Designing a minibinder against a bacterial nucleotidyltransferase

A phenylalanine sits on a helix in the middle of the site on our target, a bacterial nucleotidyltransferase. Toward one end of the site lies a cluster of charged side chains, and toward the other a patch of leucine, glycine and polar residues.

The target sequence is: MRWRQRLDNFSNALAQLGAACNQPGYTDLERSGLVQTFEFSFEPAWKTLQDLLFYEGYGAKTPRAAIRQGFESEYLDEEDCETLLDALEKRNLLSHAYRKELALEAETLIRTRYHPALARLHATLEAHRQA

The starting design, a minibinder of 75 residues, is: SLFSDREIELYHRVNAYLRSVARAGEEVEEESEEERERREAAEDVALALHLAVYQALFNDPPKLKQLIYTIAAAI

The predicted pose of the binder on its target:
Amino acid sequence: MRWRQRLDNFSNALAQLGAACNQPGYTDLERSGLVQTFEFSFEPAWKTLQDLLFYEGYGAKTPRAAIRQGFESEYLDEEDCETLLDALEKRNLLSHAYRKELALEAETLIRTRYHPALARLHATLEAHRQA
Amino acid sequence: SLFSDREIELYHRVNAYLRSVARAGEEVEEESEEERERREAAEDVALALHLAVYQALFNDPPKLKQLIYTIAAAI
């Protein structure tokens, strides 16, 4: 099924994001890469949700709808739903955070808020695949 | 540094391209099943290219240079 294939993509991207978050420091180029890796982990995350929800009979046509329905279907708790909606709102800003101050803020958000929320969603979806 | 100004520019151009492919479905209002399958295949390729680029960034700077030139030439 398509959502199971997307979950594999999410798993691969999340592993790389986790490794990037564990690095003790970054050059400016590496920090840009961390942001890009977050973006490419975030996309398969909500697309996996979207495909799973569609299989379950819900039409979530936007990333916002997929995240909100993910909360309603109990794949996300309220805090993680809010975190991923915040990530969605900020993804364009993060992609263009060329100033060092903004880039350091993006790194902090990704490492301390977005990556943990994605990891919890992944664990939930993986447990659902195994059930 | 390890990268020229042109190489940094190409890196950002590659990232912008891969991002646009990854997000193309958000602008689609109607598409055939065949169009969706082509778009989703392109999304999977973009993800694979991103993972290769990012792994090279940390582990293999010469390969990163090779990858960004190759991808940029194909754009």

Every structure and binding effect described here comes from computation, and none has been measured in a laboratory.

That phenylalanine is target F40, and two binder helices meet it, the first with L18 and A22 and the second with L47 and H50. Binder R19, R23, E26, E40 and E43 face the charged end, while binder F3, Y11 and L57 gather around target L29. Each chain has its own E43, so watch which is meant. Every mutant is made from the best design so far and compared with it.

Q: Binder F3, in a loop near the start of the chain, rests against target L29. What does F3Y do?

A: Computed binding goes up, and this mutant becomes the best design so far. Y3 still rests on L29, while a backbone hydrogen bond between binder L51 and target Q16 is lost. The contacts do not explain the gain, though a ring with a hydroxyl may suit a partly exposed position.

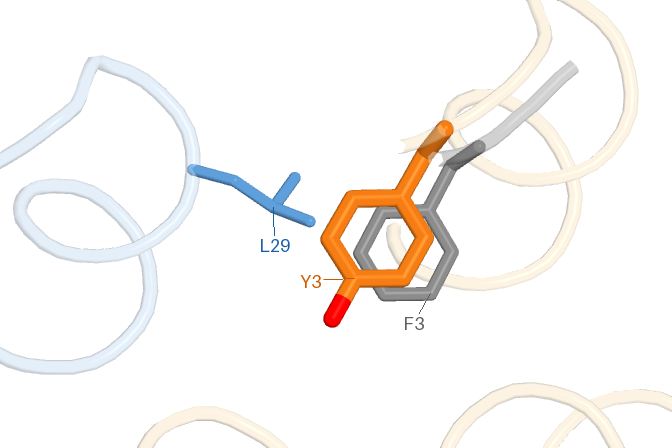
The F3Y mutation beside target L29, with the old side chain in gray, the new one in orange and the target in blue. These views use one predicted model apiece and draw its polar contacts as dashes; the discussion ignores those that don't recur across predictions.

Q: Binder E40, on the second helix, forms salt bridges with target R2 and R6. What if E40D shortens it?

A: The prediction hardly moves, so E40 stays. D40 pairs with R6 alone, and binder R36 now lies against R2. The salt bridge to R2 appears dispensable.

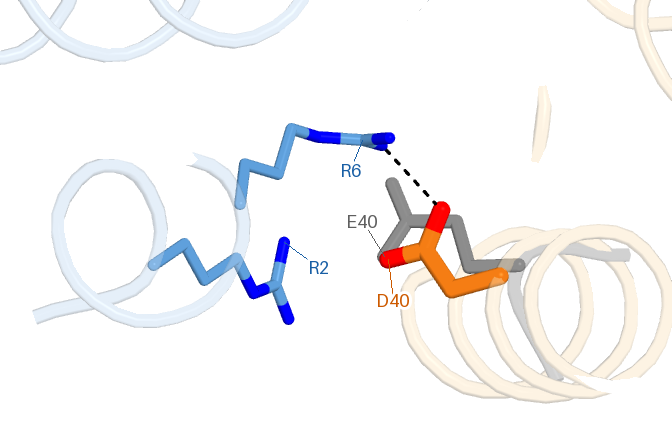
The E40D mutation with target R2 and R6.

Q: Binder L57, farther along the second helix, sits against target L29 and E30. How does L57Y fare?

A: It comes out far behind in the prediction and is dropped. Y57 touches the same residues, but elsewhere binder Y11 loses its hydrogen bond to the backbone of target G33, binder D44 its hydrogen bond to target N9, and binder E40 its salt bridge to target R6. The bulkier ring may shift the whole binder.

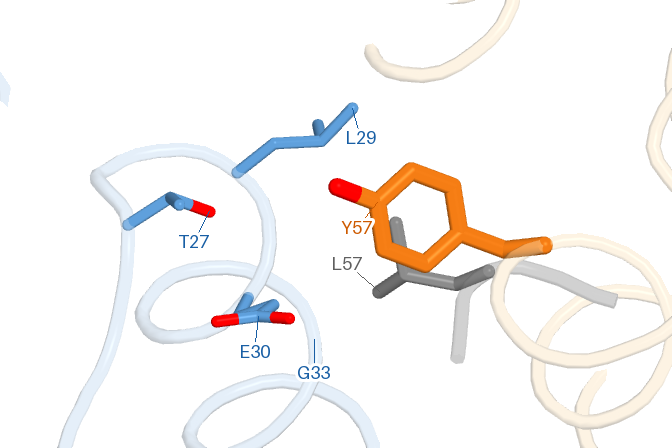
The L57Y mutation with target T27, L29, E30 and G33.

Q: Binder E43, on the second helix, makes salt bridges to target R6 and K47. What follows from E43N?

A: Computed binding goes down sharply, and the glutamate stays. N43 only grazes K47, and the salt bridge from binder R23 to target E43 disappears, although binder Y11 gains a hydrogen bond to the backbone of target L29. Asparagine is short and a poor helix former, and either trait could be responsible. This mutant alone cannot tell us whether charge matters.

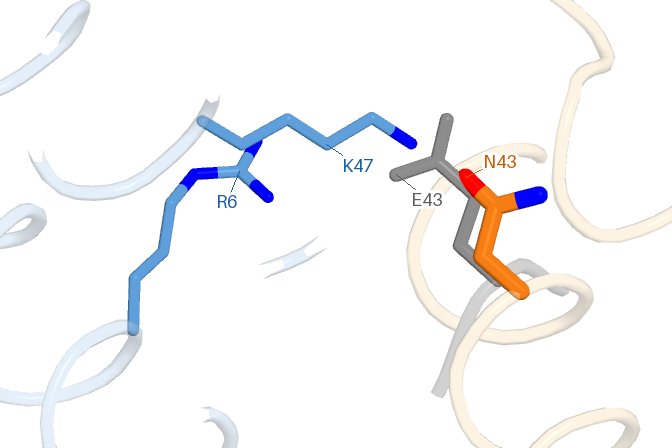
The binder's E43N mutation with target R6 and K47.

Q: Suppose binder E40, the partner of target R2 and R6, becomes proline. What do you expect of E40P?

A: The mutation is predicted to diminish binding and is set aside. P40 scarcely reaches the arginines, and binder R23 loses its salt bridge to target E43. Proline lacks the backbone hydrogen that a helix uses for bonding, so it probably disturbs the second helix.

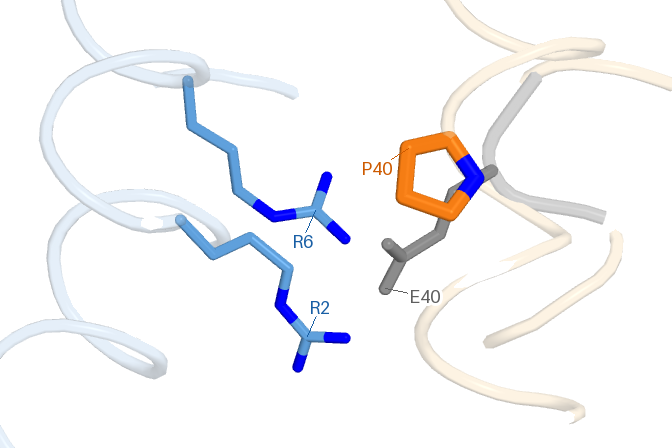
The E40P mutation with target R2 and R6.

Q: What if E40K reverses the charge that faces target R2 and R6?

A: Computed binding is about the same, and the mutation is not kept. K40 brushes target Q5 and R6, and the salt bridges from binder R19 to target E39 and from binder R23 to target E43 are lost. An acid seems unnecessary here, which points to the backbone as proline's problem.

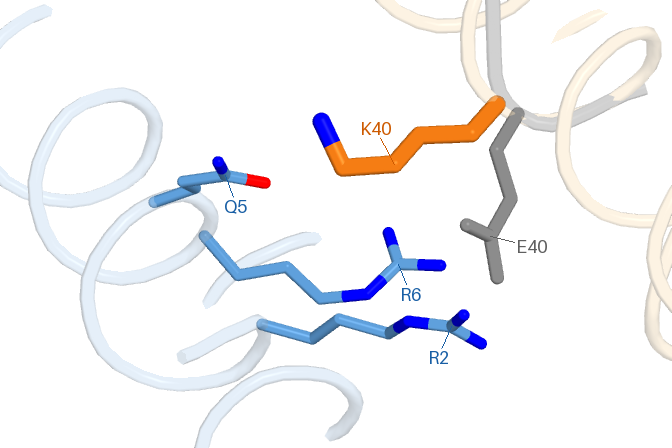
The E40K mutation with target R2, Q5 and R6.

Q: And if E40I replaces that same salt-bridging glutamate with a branched hydrocarbon?

A: The prediction is level again, leaving E40 in place. I40 makes only glancing contact with target R2 and R6, and the backbone hydrogen bond between binder L51 and target Q16 returns. Exposed salt bridges often contribute little because water competes for the charges, and that may apply here.

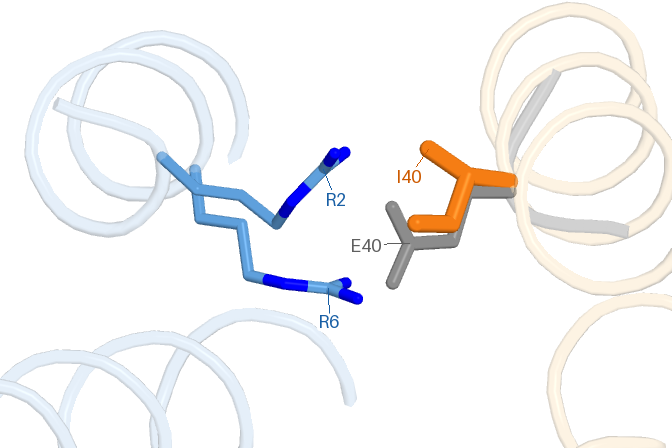
The E40I mutation with target R2 and R6.

Q: Binder N15, on the first helix, lies against target Q36 and shares a backbone hydrogen bond with it. What does the longer amide of N15Q do?

A: Modelled binding holds steady, so N15 remains. Q15 touches Q36 and hydrogen bonds to it. Binder Y11 switches its hydrogen bond from target G33 to Q36, while binder R19 loses its own to Q36. This looks like an even exchange of partners.

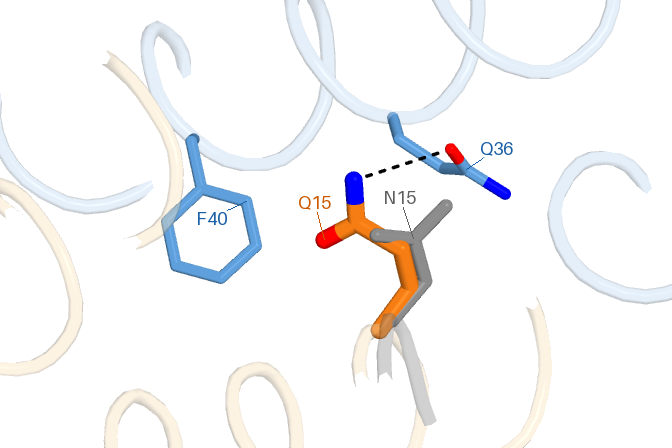
The N15Q mutation with target Q36 and F40.

Q: Back in the loop, binder Y3 leans on target L29. What happens with Y3R?

A: This mutant is less likely to bind, by the model, and Y3 is retained. R3 finds no lasting contact with the target. Binder L2 moves against L29, but the backbone hydrogen bonds linking binder Y11 to target G33 and binder N15 to target Q36 are lost. A ring probably covers the leucine better than a flexible, charged chain can.

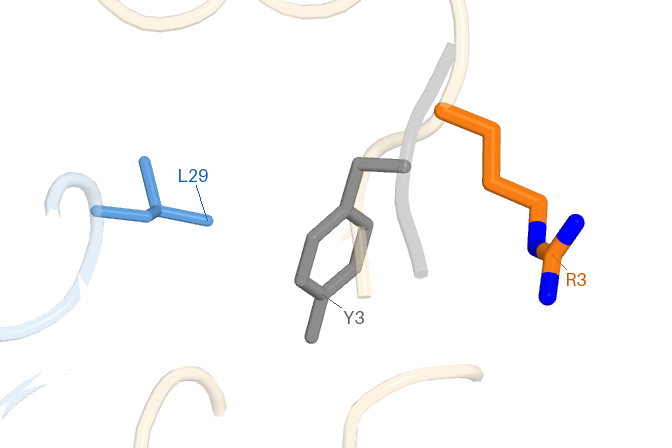
The Y3R mutation with target L29.

Q: Return to binder E43 and its salt bridges with target R6 and K47. How does E43Q compare?

A: It draws level in the prediction and is not adopted. Q43 hardly contacts K47, and binder R19 and R23 lose their salt bridges to target E39 and E43, respectively. Glutamine is as neutral as asparagine, so lost charge alone cannot explain E43N. Length or helix preference is the likelier cause.

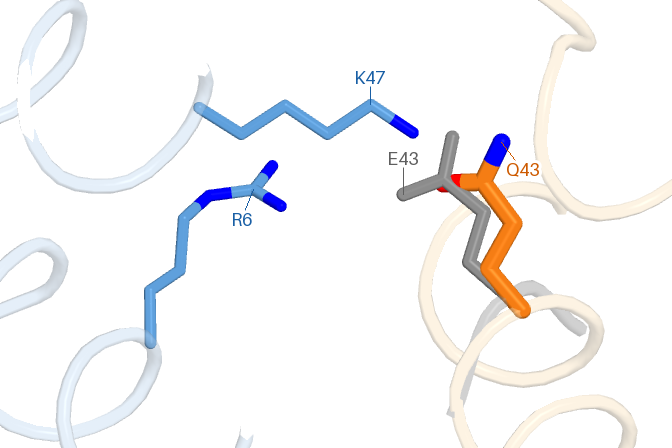
The binder's E43Q mutation with target R6 and K47.

Q: Binder L57 nestles against target L29 and E30. What comes of L57P?

A: Computed binding goes down a long way, so the leucine stays. P57 has no consistent target contact, binder H50 loses its hydrogen bond to target T37, and binder R19 and R23 lose salt bridges. Proline probably both removes the leucine's packing and distorts the helix.

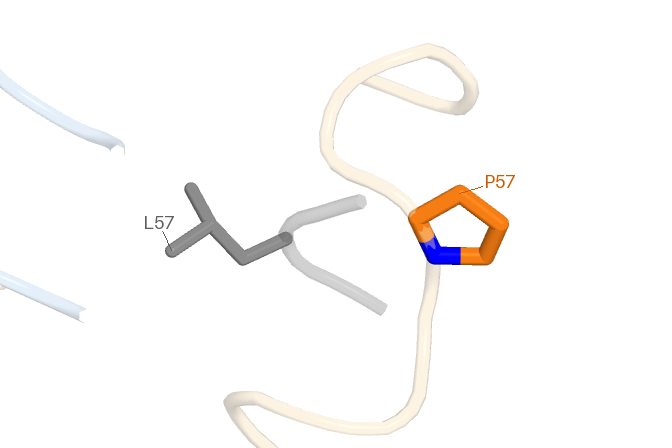
The L57P mutation, with the previous binder laid onto the new pose.

Q: What if E43R puts a positive charge where binder E43 pairs with target R6 and K47?

A: Predicted binding is essentially unchanged, as is the best design so far. R43 sits near the like charge of R6 but forms a salt bridge with target E43, which binder R23 gives up. The new pairing may offset the repulsion. Glutamate, glutamine and arginine are all long and comfortable in helices, which may be what this position needs.

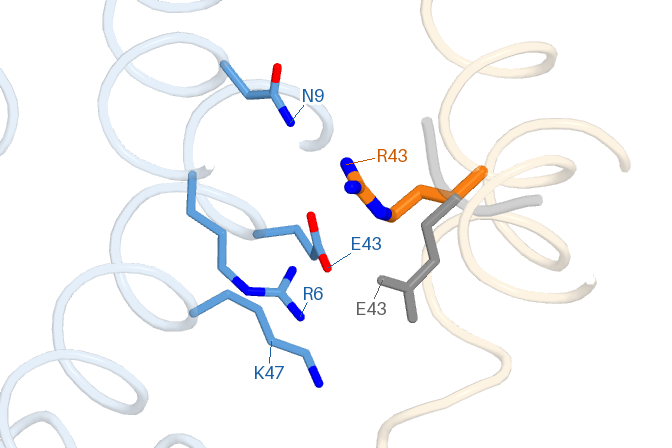
The binder's E43R mutation with target R6, N9, E43 and K47.

Q: Make the same swap at binder E40, which pairs with target R2 and R6. What does E40R do?

A: The model finds little difference, and E40 is retained. R40 lies close to those arginines, touching R6, and reaches a salt bridge with target D51. Binder E37 takes over the pairing with R2. This charged surface seems to offer alternative partners.

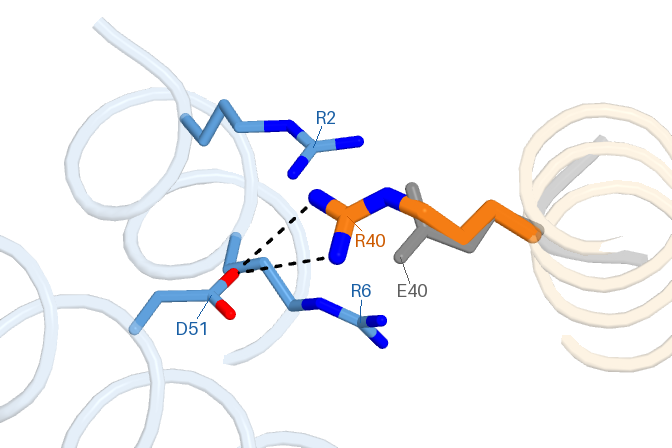
The E40R mutation with target R2, R6 and D51.

Q: Binder H12, on the first helix, only skims target L29 and S32. What about H12R?

A: Computed binding stays about where it is, and the mutation is left out. R12 reaches over to rest on target Y98, a peripheral contact that apparently adds little.

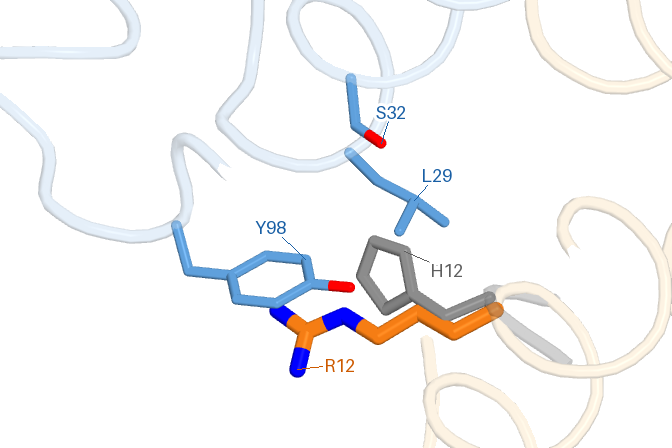
The H12R mutation with target L29, S32 and Y98.

Q: Binder Y54, on the second helix, lies against target Q16 and A20. What do you expect of Y54N?

A: The mutation is predicted to boost binding and joins F3Y in the best design so far. N54 only lightly touches target Q16, G33, Q36 and T37. Binder L51 now meets target N12 and A13, binder H12 meets target Y98, and binder H50 lets go of T37. Removing the large ring may let the helix settle more comfortably.

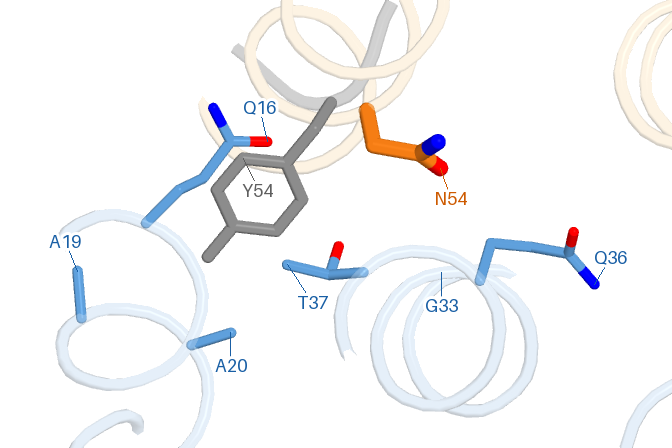
The Y54N mutation with target Q16, A19, A20, G33, Q36 and T37.

Q: Binder H50, a turn earlier, now touches target Q36 and F40 and hydrogen bonds to the Q36 backbone. What does H50G do?

A: It comes out ahead in the prediction and is carried forward. G50 has only faint contact with F40, but binder L51 now lies against that ring, binder L47 meets target E43, and binder D44 replaces binder E40 as the partner of target R6. Glycine usually destabilizes a helix, so the gain plausibly comes from making room for neighboring side chains to fit.

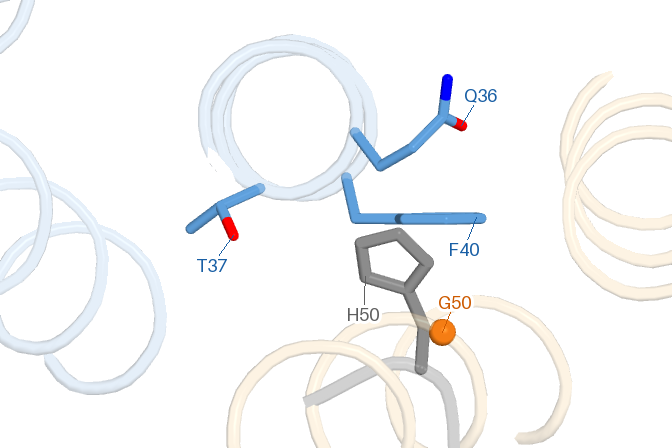
The H50G mutation with target Q36, T37 and F40.

Q: Binder Y11, on the first helix, rests on target L29 and hydrogen bonds to the backbone of target G33. How does Y11N fare?

A: There is no clear change in computed binding, so Y11 stays. N11 scarcely reaches target L29 and Q36. Binder N54 gains a hydrogen bond to Q36 as binder R19 loses its own, and R19 replaces binder R23 in pairing with target E39. These rearrangements may compensate for the missing ring.

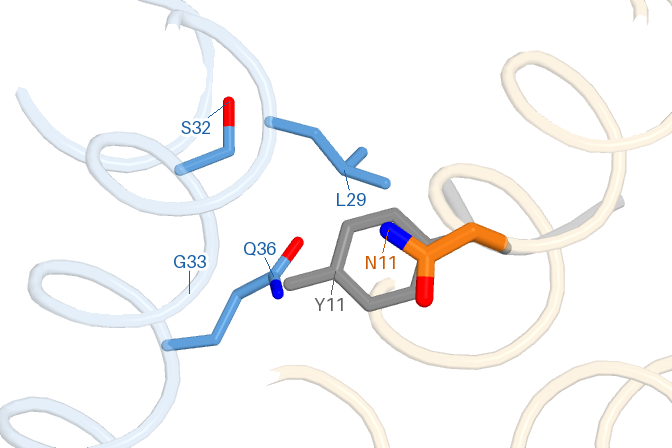
The Y11N mutation with target L29, S32, G33 and Q36.

The best design overall carries F3Y, Y54N and H50G. It comes out far ahead of the start in the prediction, and its interface is modelled with confidence.

Its sequence is: SLYSDREIELYHRVNAYLRSVARAGEEVEEESEEERERREAAEDVALALGLAVNQALFNDPPKLKQLIYTIAAAI

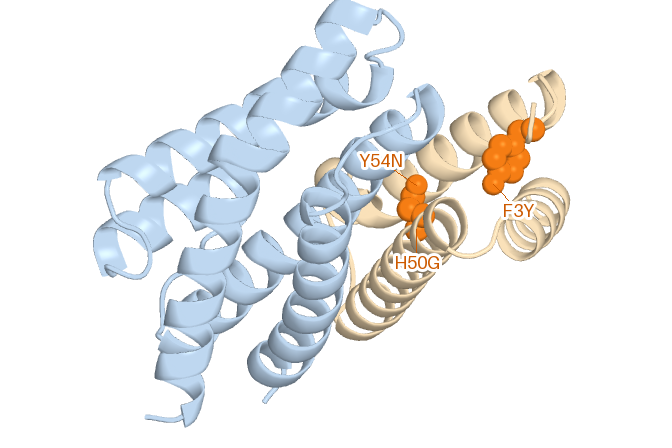
The whole final complex, with the target in pale blue, the binder in pale orange and the mutated positions Y3, G50 and N54 as orange spheres.

What, then, does this target want from a binder? Around target L29, the predictions favor an aromatic ring at binder position 3, tyrosine over phenylalanine, and leucine at 57. Facing target Q36 and F40, they favor small residues, asparagine at 54 and, with that in place, glycine at 50. In the final model, binder L18, L47 and L51 supply hydrophobic cover for F40, binder F58 fills the patch around target A20 and L34, and binder R19 and R23 engage target Q36, E39 and E43, though no mutant tests those binder positions.

At the charged end, the predictions care more about suiting the helix than about matching charges: binder position 40 accepts acidic, basic and hydrophobic side chains, and position 43 accepts long polar ones of any charge. Binder positions 11, 12 and 15 each tolerate the replacement tried. The choices to avoid, by the model, are proline at 40 or 57, tyrosine at 57, asparagine at 43 and arginine at 3.